User: The target is a DUF402 domain-containing protein from Mycoplasma.

Target sequence: MASEICAIHAYKHDGNLYKSIEKHICIYESTKCWIFFLPPYQTELVKEVTSAPSQGTGDRSSRMRSYSQCTNEHPVFWFFWKDHWFNILLTLKPSSKQLYLSISTPPLLEEKAFKYLDFDLDLRVDNSSGNLELLNSDEYVFNCTKMRYSDNLKKEVSKTIREVFTLLKGDFFKRLTSDEKLEELWKKVTEVTGKSKEEFLSKKLSEEELGNTELVEFD

Starting minibinder: LAKLSPETRAYFELQADVLIELVLEDDDDDDDGSPSVRLDTIIALSPDILAVTFLDGDEPLTVIIRRRR

In silico complex, binder last:
């Protein structure tokens, strides 16, 4: 199962690859959803969209169209549903659990490639307050014009946000971060990888970091 | 809002309008019996934080918008 999916690819509406994640482990698959585990300290390629041209150099074609490498420092569980226009990243930080919901198409599995379209908007879910934080609404407005989002697409995005409101009233998001759910997820990780939760949560300090803290010595 | 710079106020007003349109978009919605959502309040909690509260039935739900610096 985990070896069947080579990469998770996120595209923007114009067909440009936005994100590519290869270091993942599928820990659960059903007719309704997929769950991937992203081990910490893995380097991935993420397309970097920047407006930092070379000022005063004469290079007028300095648009950056490269991919950058990103390293996640915490374990992540990534949820996709066949019938929801969102995906959820659950990041397990030492003192908190971050729920980050992205508005997207449901995924398409095509010859070991797992693909979806990203629609810019993200919602951070705060289970303690019951509040949401809306992110990237300015990007959404810009891309509605630039990438010509159809009325049907905008309607689906709106419908999905209202669906999130409904789910927040219930216990959907609280159950995703419950101790019972997390125990179940870690059990699945161990069954698939043969490694314990503690093996993934440990942090390795480099000799360079320890050496750098000894910058000044006085007699 | 009264302590906000004109630029911050314009940013927050634009973002709030986007959010409101997304939440309250159009009247050709489903007749599935879902409770209606309506706008309740818009309050600047700080120069960097806007709170937009909706009512879903009798339950308030607050959406935070942060201005990044």
């Amino acid at each position: 199962m985990a070896s069947e999916i080579c990469a998770i690819h996120a595209y923007k509406h114009d067909g440009n690859l936005y994100k590519s994640i290869e270091k993942h482990i599928c820990i659960y698959e059903s007719t309704k959803c997929w769950i991937f585990f992203l081990p910490p300290y893995q380097t991935e390629l993420v397309k970097e969209v920047t407006s930092a041209p070379s000022q005063g150099t004469g290079d007028r074609s300095s648009r950056m169209r490269s991919y950058s490498q990103c390293t996640n420092e915490h374990p992540v569980f990534w949820f996709f549903w066949k019938d929801h226009w969102f995906n959820i990243l659950l990041t397990l930080k030492p003192s908190s659990k971050q729920l980050y919901l992205s508005i997207s198409t449901p995924p398409l599995l095509e010859e070991k490639a797992f693909k979806y379209l990203d629609f810019d908007l993200d919602l951070r879910v705060d289970n303690s307050s019951g509040n949401l934080e809306l992110l990237n609404s300015d990007e959404y407005v810009f891309n509605c014009t630039k990438m010509r989002y159809s009325d049907n697409l905008k309607k689906e995005v709106s419908k999905t946000i209202r669906e999130v409101f409904t789910l927040l009233k219930g216990d959907f998001f609280k159950r995703l971060t419950s101790d019972e759910k997390l125990e179940e997820l870690w059990k699945k990780v161990t069954e698939v990888t043969g490694k314990s939760k503690e093996e993934f949560l440990s942090k390795k300090l480099s000799e360079e970091e320890l050496g750098n803290t000894e910058l000044v010595e006085f007699d | 809002l009264a302590k906000l710079s004109p630029e911050t106020r314009a940013y927050f007003e634009l973002q709030a309008d986007v959010l409101i349109e997304l939440v309250l978009e159009d009247d050709d919605d489903d007749d599935d019996g879902s409770p209606s959502v309506r706008l309740d309040t818009i309050i600047a909690l700080s120069p960097d934080i806007l709170a937009v509260t909706f009512l879903d039935g009798d339950e308030p739900l607050t959406v935070i918008i942060r201005r990044r610096r």

Expert: Every structure and effect described here comes from computer prediction, not measurement.

User: Do leucine in place of the binder's Glu25 and tyrosine in place of its Leu61 weaken or strengthen binding?

Expert: Neither; predicted binding is steady, so the starting design remains the template. Leu25, in the first helix, gains packing against target Lys154, Lys155 and Ser158. Tyr61, in the third strand, stays against target Phe165 and trades Leu168 for a hydrogen bond to Lys169. Binder Gln15 loses a hydrogen bond, perhaps offsetting these gains.

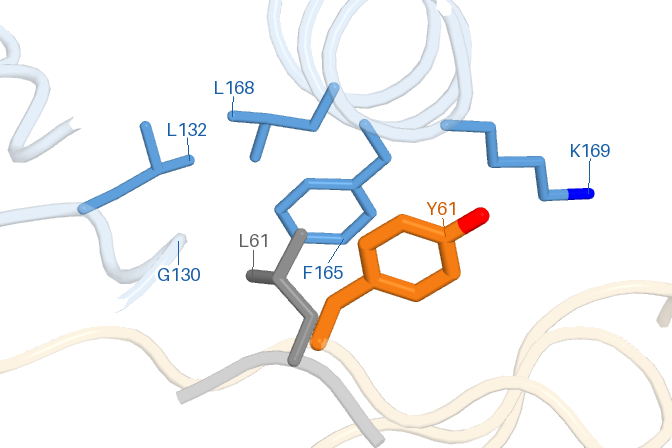
Tyrosine (orange) replaces Leu61 (gray), with target residues including Phe165, Leu168 and Lys169 in blue. Each close-up shows one of several predicted models, with close polar atoms joined by dashes; the text goes by what most predictions agree on, which may be fewer bonds.

User: Do alanine in place of Tyr11 and lysine in place of Asp30 strengthen the binder's hold?

Expert: No, predicted binding gets weaker, and both are dropped. Loop position 30 has no lasting contact either way. Helix residue Tyr11 only grazes target Asp138, but it may steady binder Gln15, which now loses its hydrogen bonds to target Ser137 and Asp138.

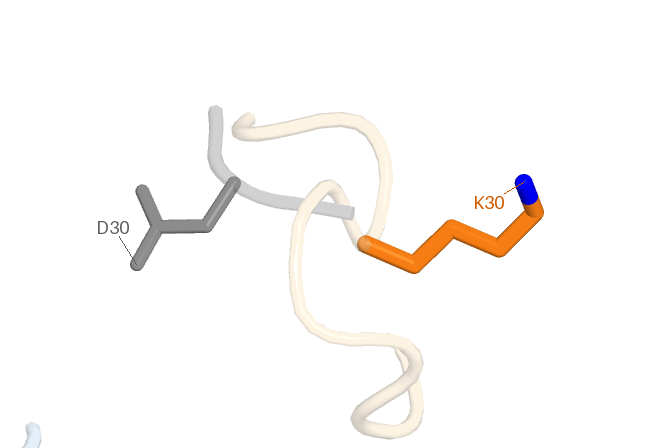
Lysine replaces Asp30, with the old binder overlaid on the new pose and no target residue close enough to draw.

User: Imagine the template with aspartate in place of Glu25 and glycine in place of Asp26. How would its affinity compare?

Expert: Predicted affinity is higher, and this becomes the template. Both original residues, at the helix's end, only brush the target. Asp25 now makes a backbone hydrogen bond to target Lys155, although binder Leu22 loses contact with target Ile161. Flexible glycine may help the helix end settle, but neither change is tested alone.

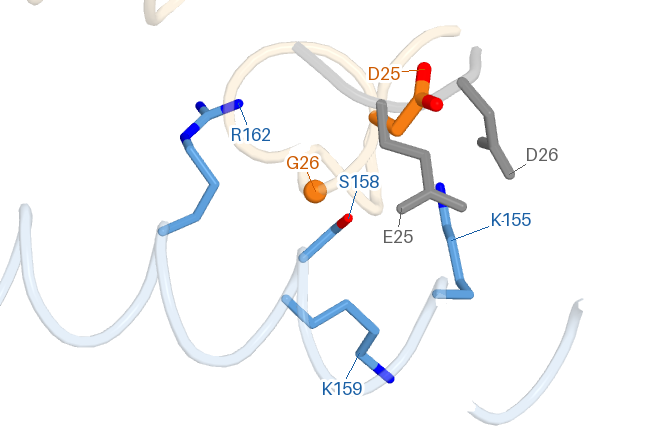
Aspartate and glycine replace Glu25 and Asp26 near target Lys155, Ser158 and Arg162, with the old binder overlaid on the new pose.

User: Is binding weakened or strengthened by serine in place of Asp28, alanine in place of Leu61, tryptophan in place of Ile64 and proline in place of Ile65?

Expert: Greatly weakened in the prediction, so the template stays. No reliable bound arrangement emerges to explain why. In the template, Ile64 pairs its backbone with target Leu132 and Leu134. A neighboring proline could distort that strand, while alanine would shorten position 61's reach toward target Phe165.

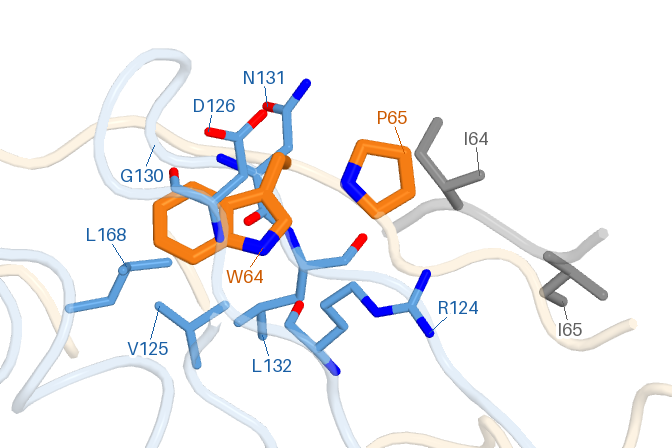
Tryptophan and proline replace Ile64 and Ile65, overlaid on the earlier pose near target Arg124, Asn131 and Leu132.

User: Do isoleucine in place of Tyr11 and phenylalanine in place of Leu61 tighten the hold?

Expert: No, modelled binding gets far weaker, and neither is kept. Phe61 merely skims target Phe165, where leucine fits snugly, and binder Phe54 loses that contact too, suggesting the rigid ring fits poorly. As in the earlier round removing Tyr11, binder Gln15 loses its hydrogen bonds.

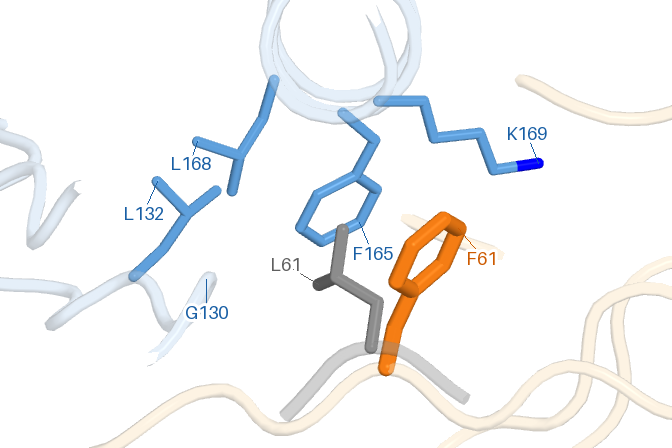
Phenylalanine replaces Leu61 near target Phe165, Leu168 and Lys169.

User: Picture serine in place of Glu21, arginine in place of Thr62, tyrosine in place of Ile64 and alanine in place of Arg66. How would affinity compare?

Expert: It is predicted to be much lower, so the template stands. The strand pairing survives, and Tyr64 adds a hydrogen bond to target Asn131. However, Ala66 cannot keep arginine's salt bridge to target Glu133, a plausible cause. Position 21 also loses a faint contact with target Ser158.

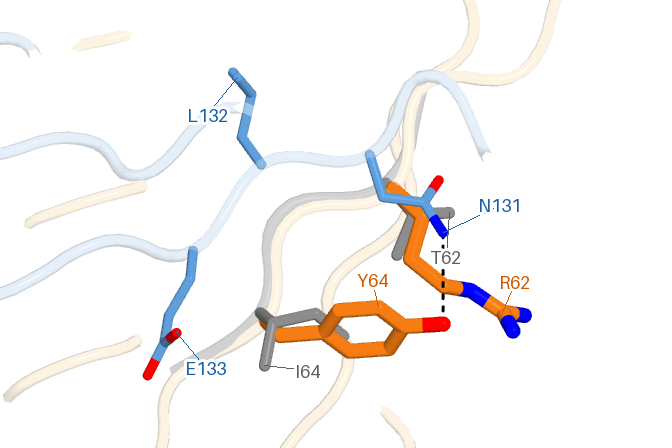
Tyrosine and arginine replace Ile64 and Thr62 beside target Asn131, Leu132 and Glu133.

User: Do alanine in place of Asp27 and isoleucine in place of Leu61 weaken or strengthen binding?

Expert: They strengthen predicted binding, and both enter the template. The loop gives up Asp27's salt bridge to target Arg162, while Ile61 keeps target Phe165 and shifts from Leu168 to Lys169. Binder Val37 and Glu59 also settle against Phe165 and Lys169, respectively. Better packing may outweigh the lost charge pair.

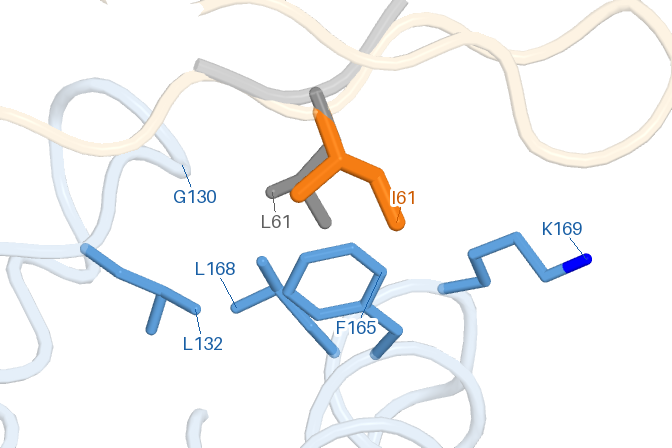
Isoleucine replaces Leu61 near target Phe165, Leu168 and Lys169.

User: Does the binder hold more firmly with methionine in place of Leu22 and lysine in place of Val23?

Expert: No, computed binding is far weaker, and both are discarded. The template's helix rests Leu22 against target Tyr140, Val157 and Ser158, and Val23 against Phe165. Burying lysine's charge there is probably costly, though the variant has no dependable placement to inspect.

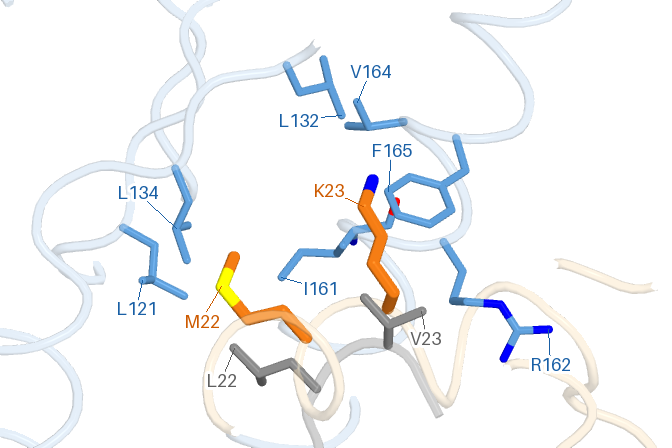
Methionine and lysine replace Leu22 and Val23, overlaid on the earlier pose near target Leu134, Ile161 and Phe165.

User: Suppose the only changes are arginine in place of Ala27 and alanine in place of Val63. Where would affinity stand?

Expert: Far below the template's in the prediction, so neither carries forward. Val63 nestles among target Leu132, Leu134 and Phe165, whereas alanine scarcely reaches Leu132, probably leaving a cavity. Binder Val37 also loses Phe165. Arg27 brings positive charge near target Arg162, so repulsion may contribute.

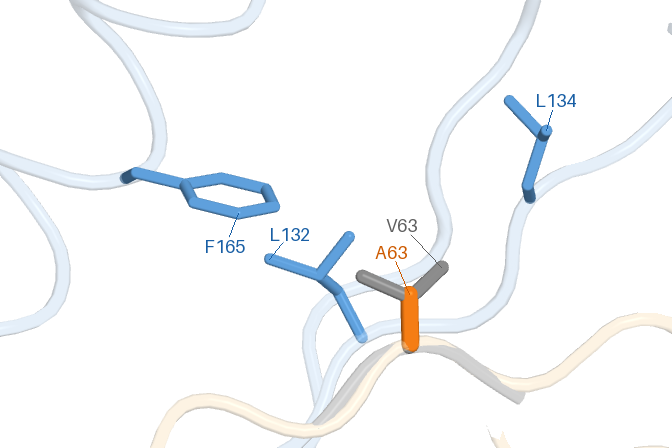
Alanine replaces Val63 near target Leu132, Leu134 and Phe165.

User: Do arginine in place of Ile61 and serine in place of Thr62 weaken or strengthen binding?

Expert: They sharply weaken predicted binding, leaving the template unchanged. Ser62 preserves the backbone pairing. Arg61 hydrogen bonds to target Gly130 and lies against Phe165 and Leu168, but both it and binder Glu59 lose packing with target Lys169. Positive charge may suit this greasy, lysine-flanked patch poorly.

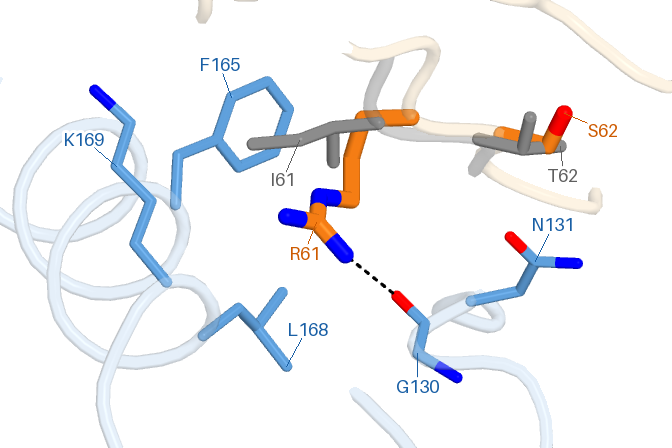
Arginine and serine replace Ile61 and Thr62 near target Gly130, Asn131 and Phe165.

User: Is the hold strengthened by isoleucine in place of Leu22, lysine in place of Asp28, glutamine in place of Ile61 and leucine in place of Ile65?

Expert: No, binding is expected to be far weaker, and all are set aside. The complex is too uncertain to assign contacts. Polar glutamine may be a poor partner for target Phe165, isoleucine may disturb the helix's fit, and lysine could repel target Arg162.

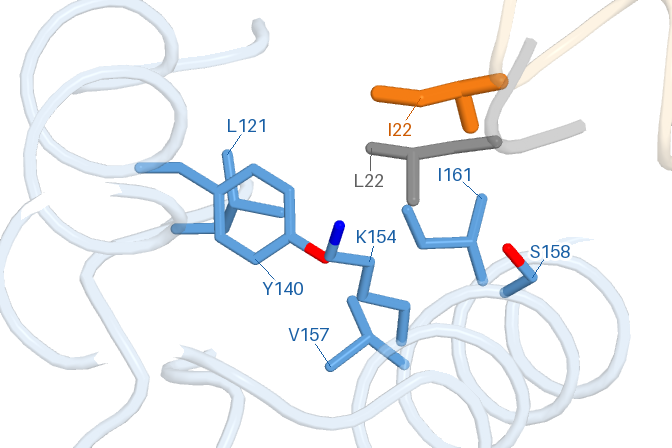
Isoleucine replaces Leu22, overlaid on the earlier pose near target Tyr140, Val157 and Ser158.

User: Imagine glutamine in place of Asp25, histidine in place of Gly26, glutamate in place of Ala27 and phenylalanine in place of Glu59. How would affinity compare?

Expert: Predicted affinity is comparable, and the template is retained. Gln25 sits more closely against target Ser158, His26 and Glu27 make no lasting contact, and Phe59 leans on target Lys169 as glutamate does. These positions appear fairly tolerant.

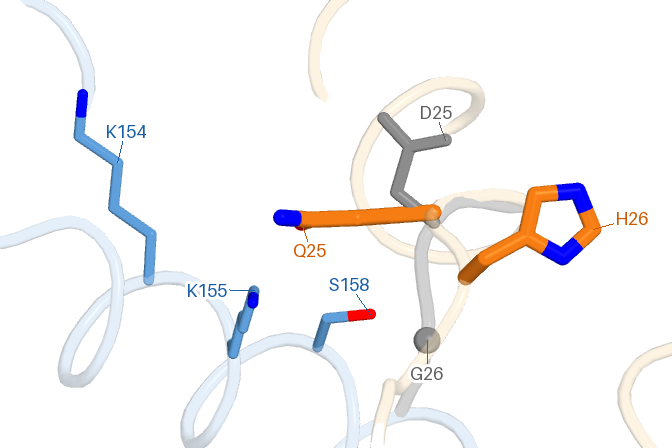
Glutamine and histidine replace Asp25 and Gly26 near target Lys154, Lys155 and Ser158, with the old binder overlaid on the new pose.

User: Do serine in place of Val18 and methionine in place of Ile64 weaken or strengthen binding?

Expert: They weaken modelled binding and are not kept. Met64 retains isoleucine's backbone pairing and contact with target Glu133, but small, polar Ser18 largely loses valine's packing against target Val141. That may matter, as may the packing lost by binder Val37 and Arg66.

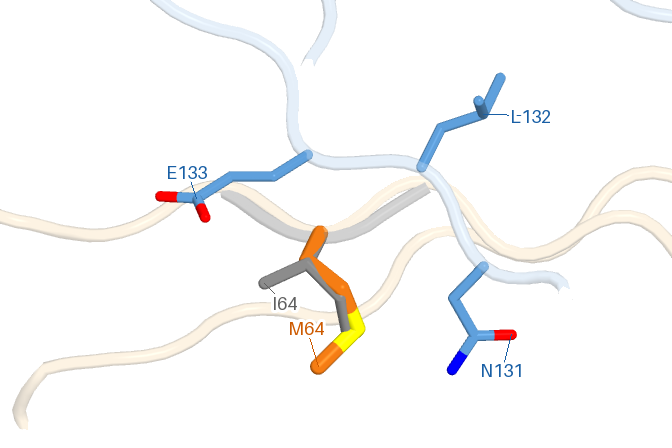
Methionine replaces Ile64 beside target Asn131, Leu132 and Glu133.

User: Does the grip strengthen with arginine in place of Gln15, leucine in place of Ile20, leucine in place of Asp32 and aspartate in place of Glu59?

Expert: Yes, predicted binding strengthens, making this the template. Arg15 exchanges glutamine's hydrogen bonds for a salt bridge to target Asp138, and Asp59 adds one to target Lys169. Neither leucine makes steady target contact, so the charge pairs are the likelier explanation, though this round isolates neither.

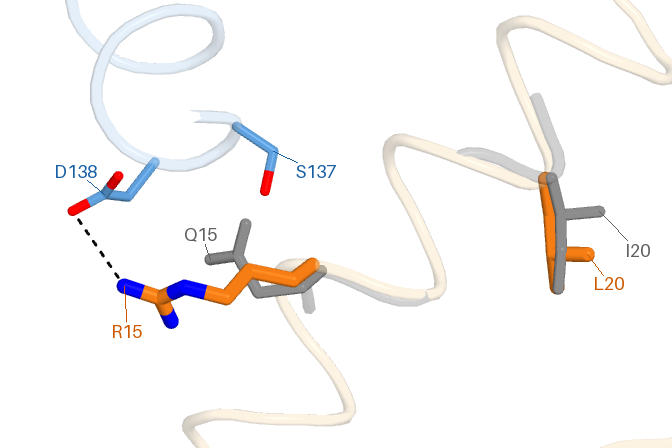
Arginine and leucine replace Gln15 and Ile20, with target Ser137 and Asp138 shown.

User: Consider tyrosine in place of each of Phe54, Thr62 and Ile64, plus isoleucine in place of Val63. How would affinity compare?

Expert: Predicted affinity is much lower, so the template holds. Its Phe54 and Val63 both press against target Phe165, and larger side chains might crowd that patch. Without a trustworthy bound structure, the cause remains uncertain.

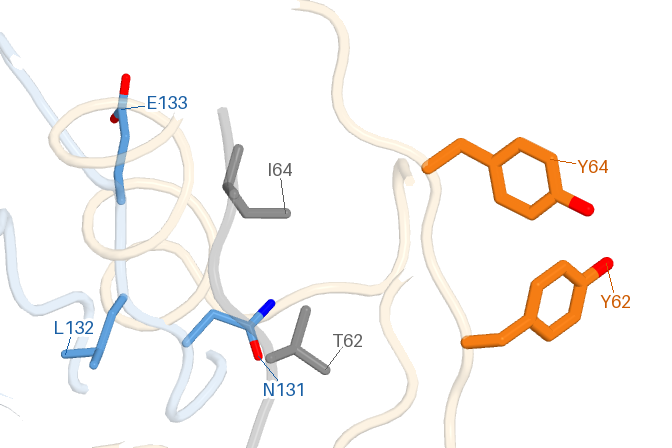
Tyrosines replace Thr62 and Ile64, overlaid on the earlier pose near target Asn131, Leu132 and Glu133.

User: Which design comes out best, and what does this target want?

Expert: The round fourteen design is predicted to bind far better than the start. It carries Arg15, Leu20, Asp25, Gly26, Ala27, Leu32, Asp59 and Ile61.

Its sequence: LAKLSPETRAYFELRADVLLELVLDGADDDDLGSPSVRLDTIIALSPDILAVTFLDGDDPITVIIRRRR

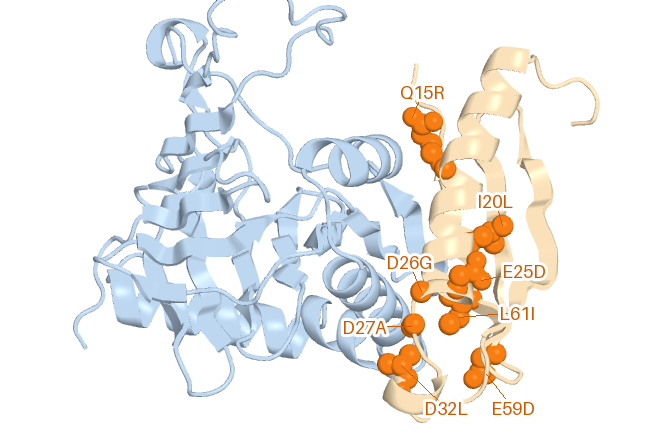
The final complex shows the target in pale blue, the binder in pale orange and side chains changed from the start as orange spheres.

The predictions favor a binder strand whose positions 62 and 64 pair with the backbone of target Leu132 and Leu134. Beside it, they favor closely fitting hydrophobic side chains around target Phe165, supplied by binder Val23, Val37, Phe54, Ile61 and Val63. The binder's Val18, Leu19 and Leu22 extend this greasy surface toward target Val141, Leu134 and Tyr140.

At the edges, the favored design matches charges: binder Arg15 with target Asp138, binder Asp56 and Asp59 with target Lys169, and binder Arg66 and Arg68 with target Glu133.

Because changes come in groups, the cautions are inferences. The predictions disfavor removing binder Tyr11 or Arg66, shrinking Val18 or Val63, putting positive charge at 23, 27 or 61, and placing proline in the pairing strand.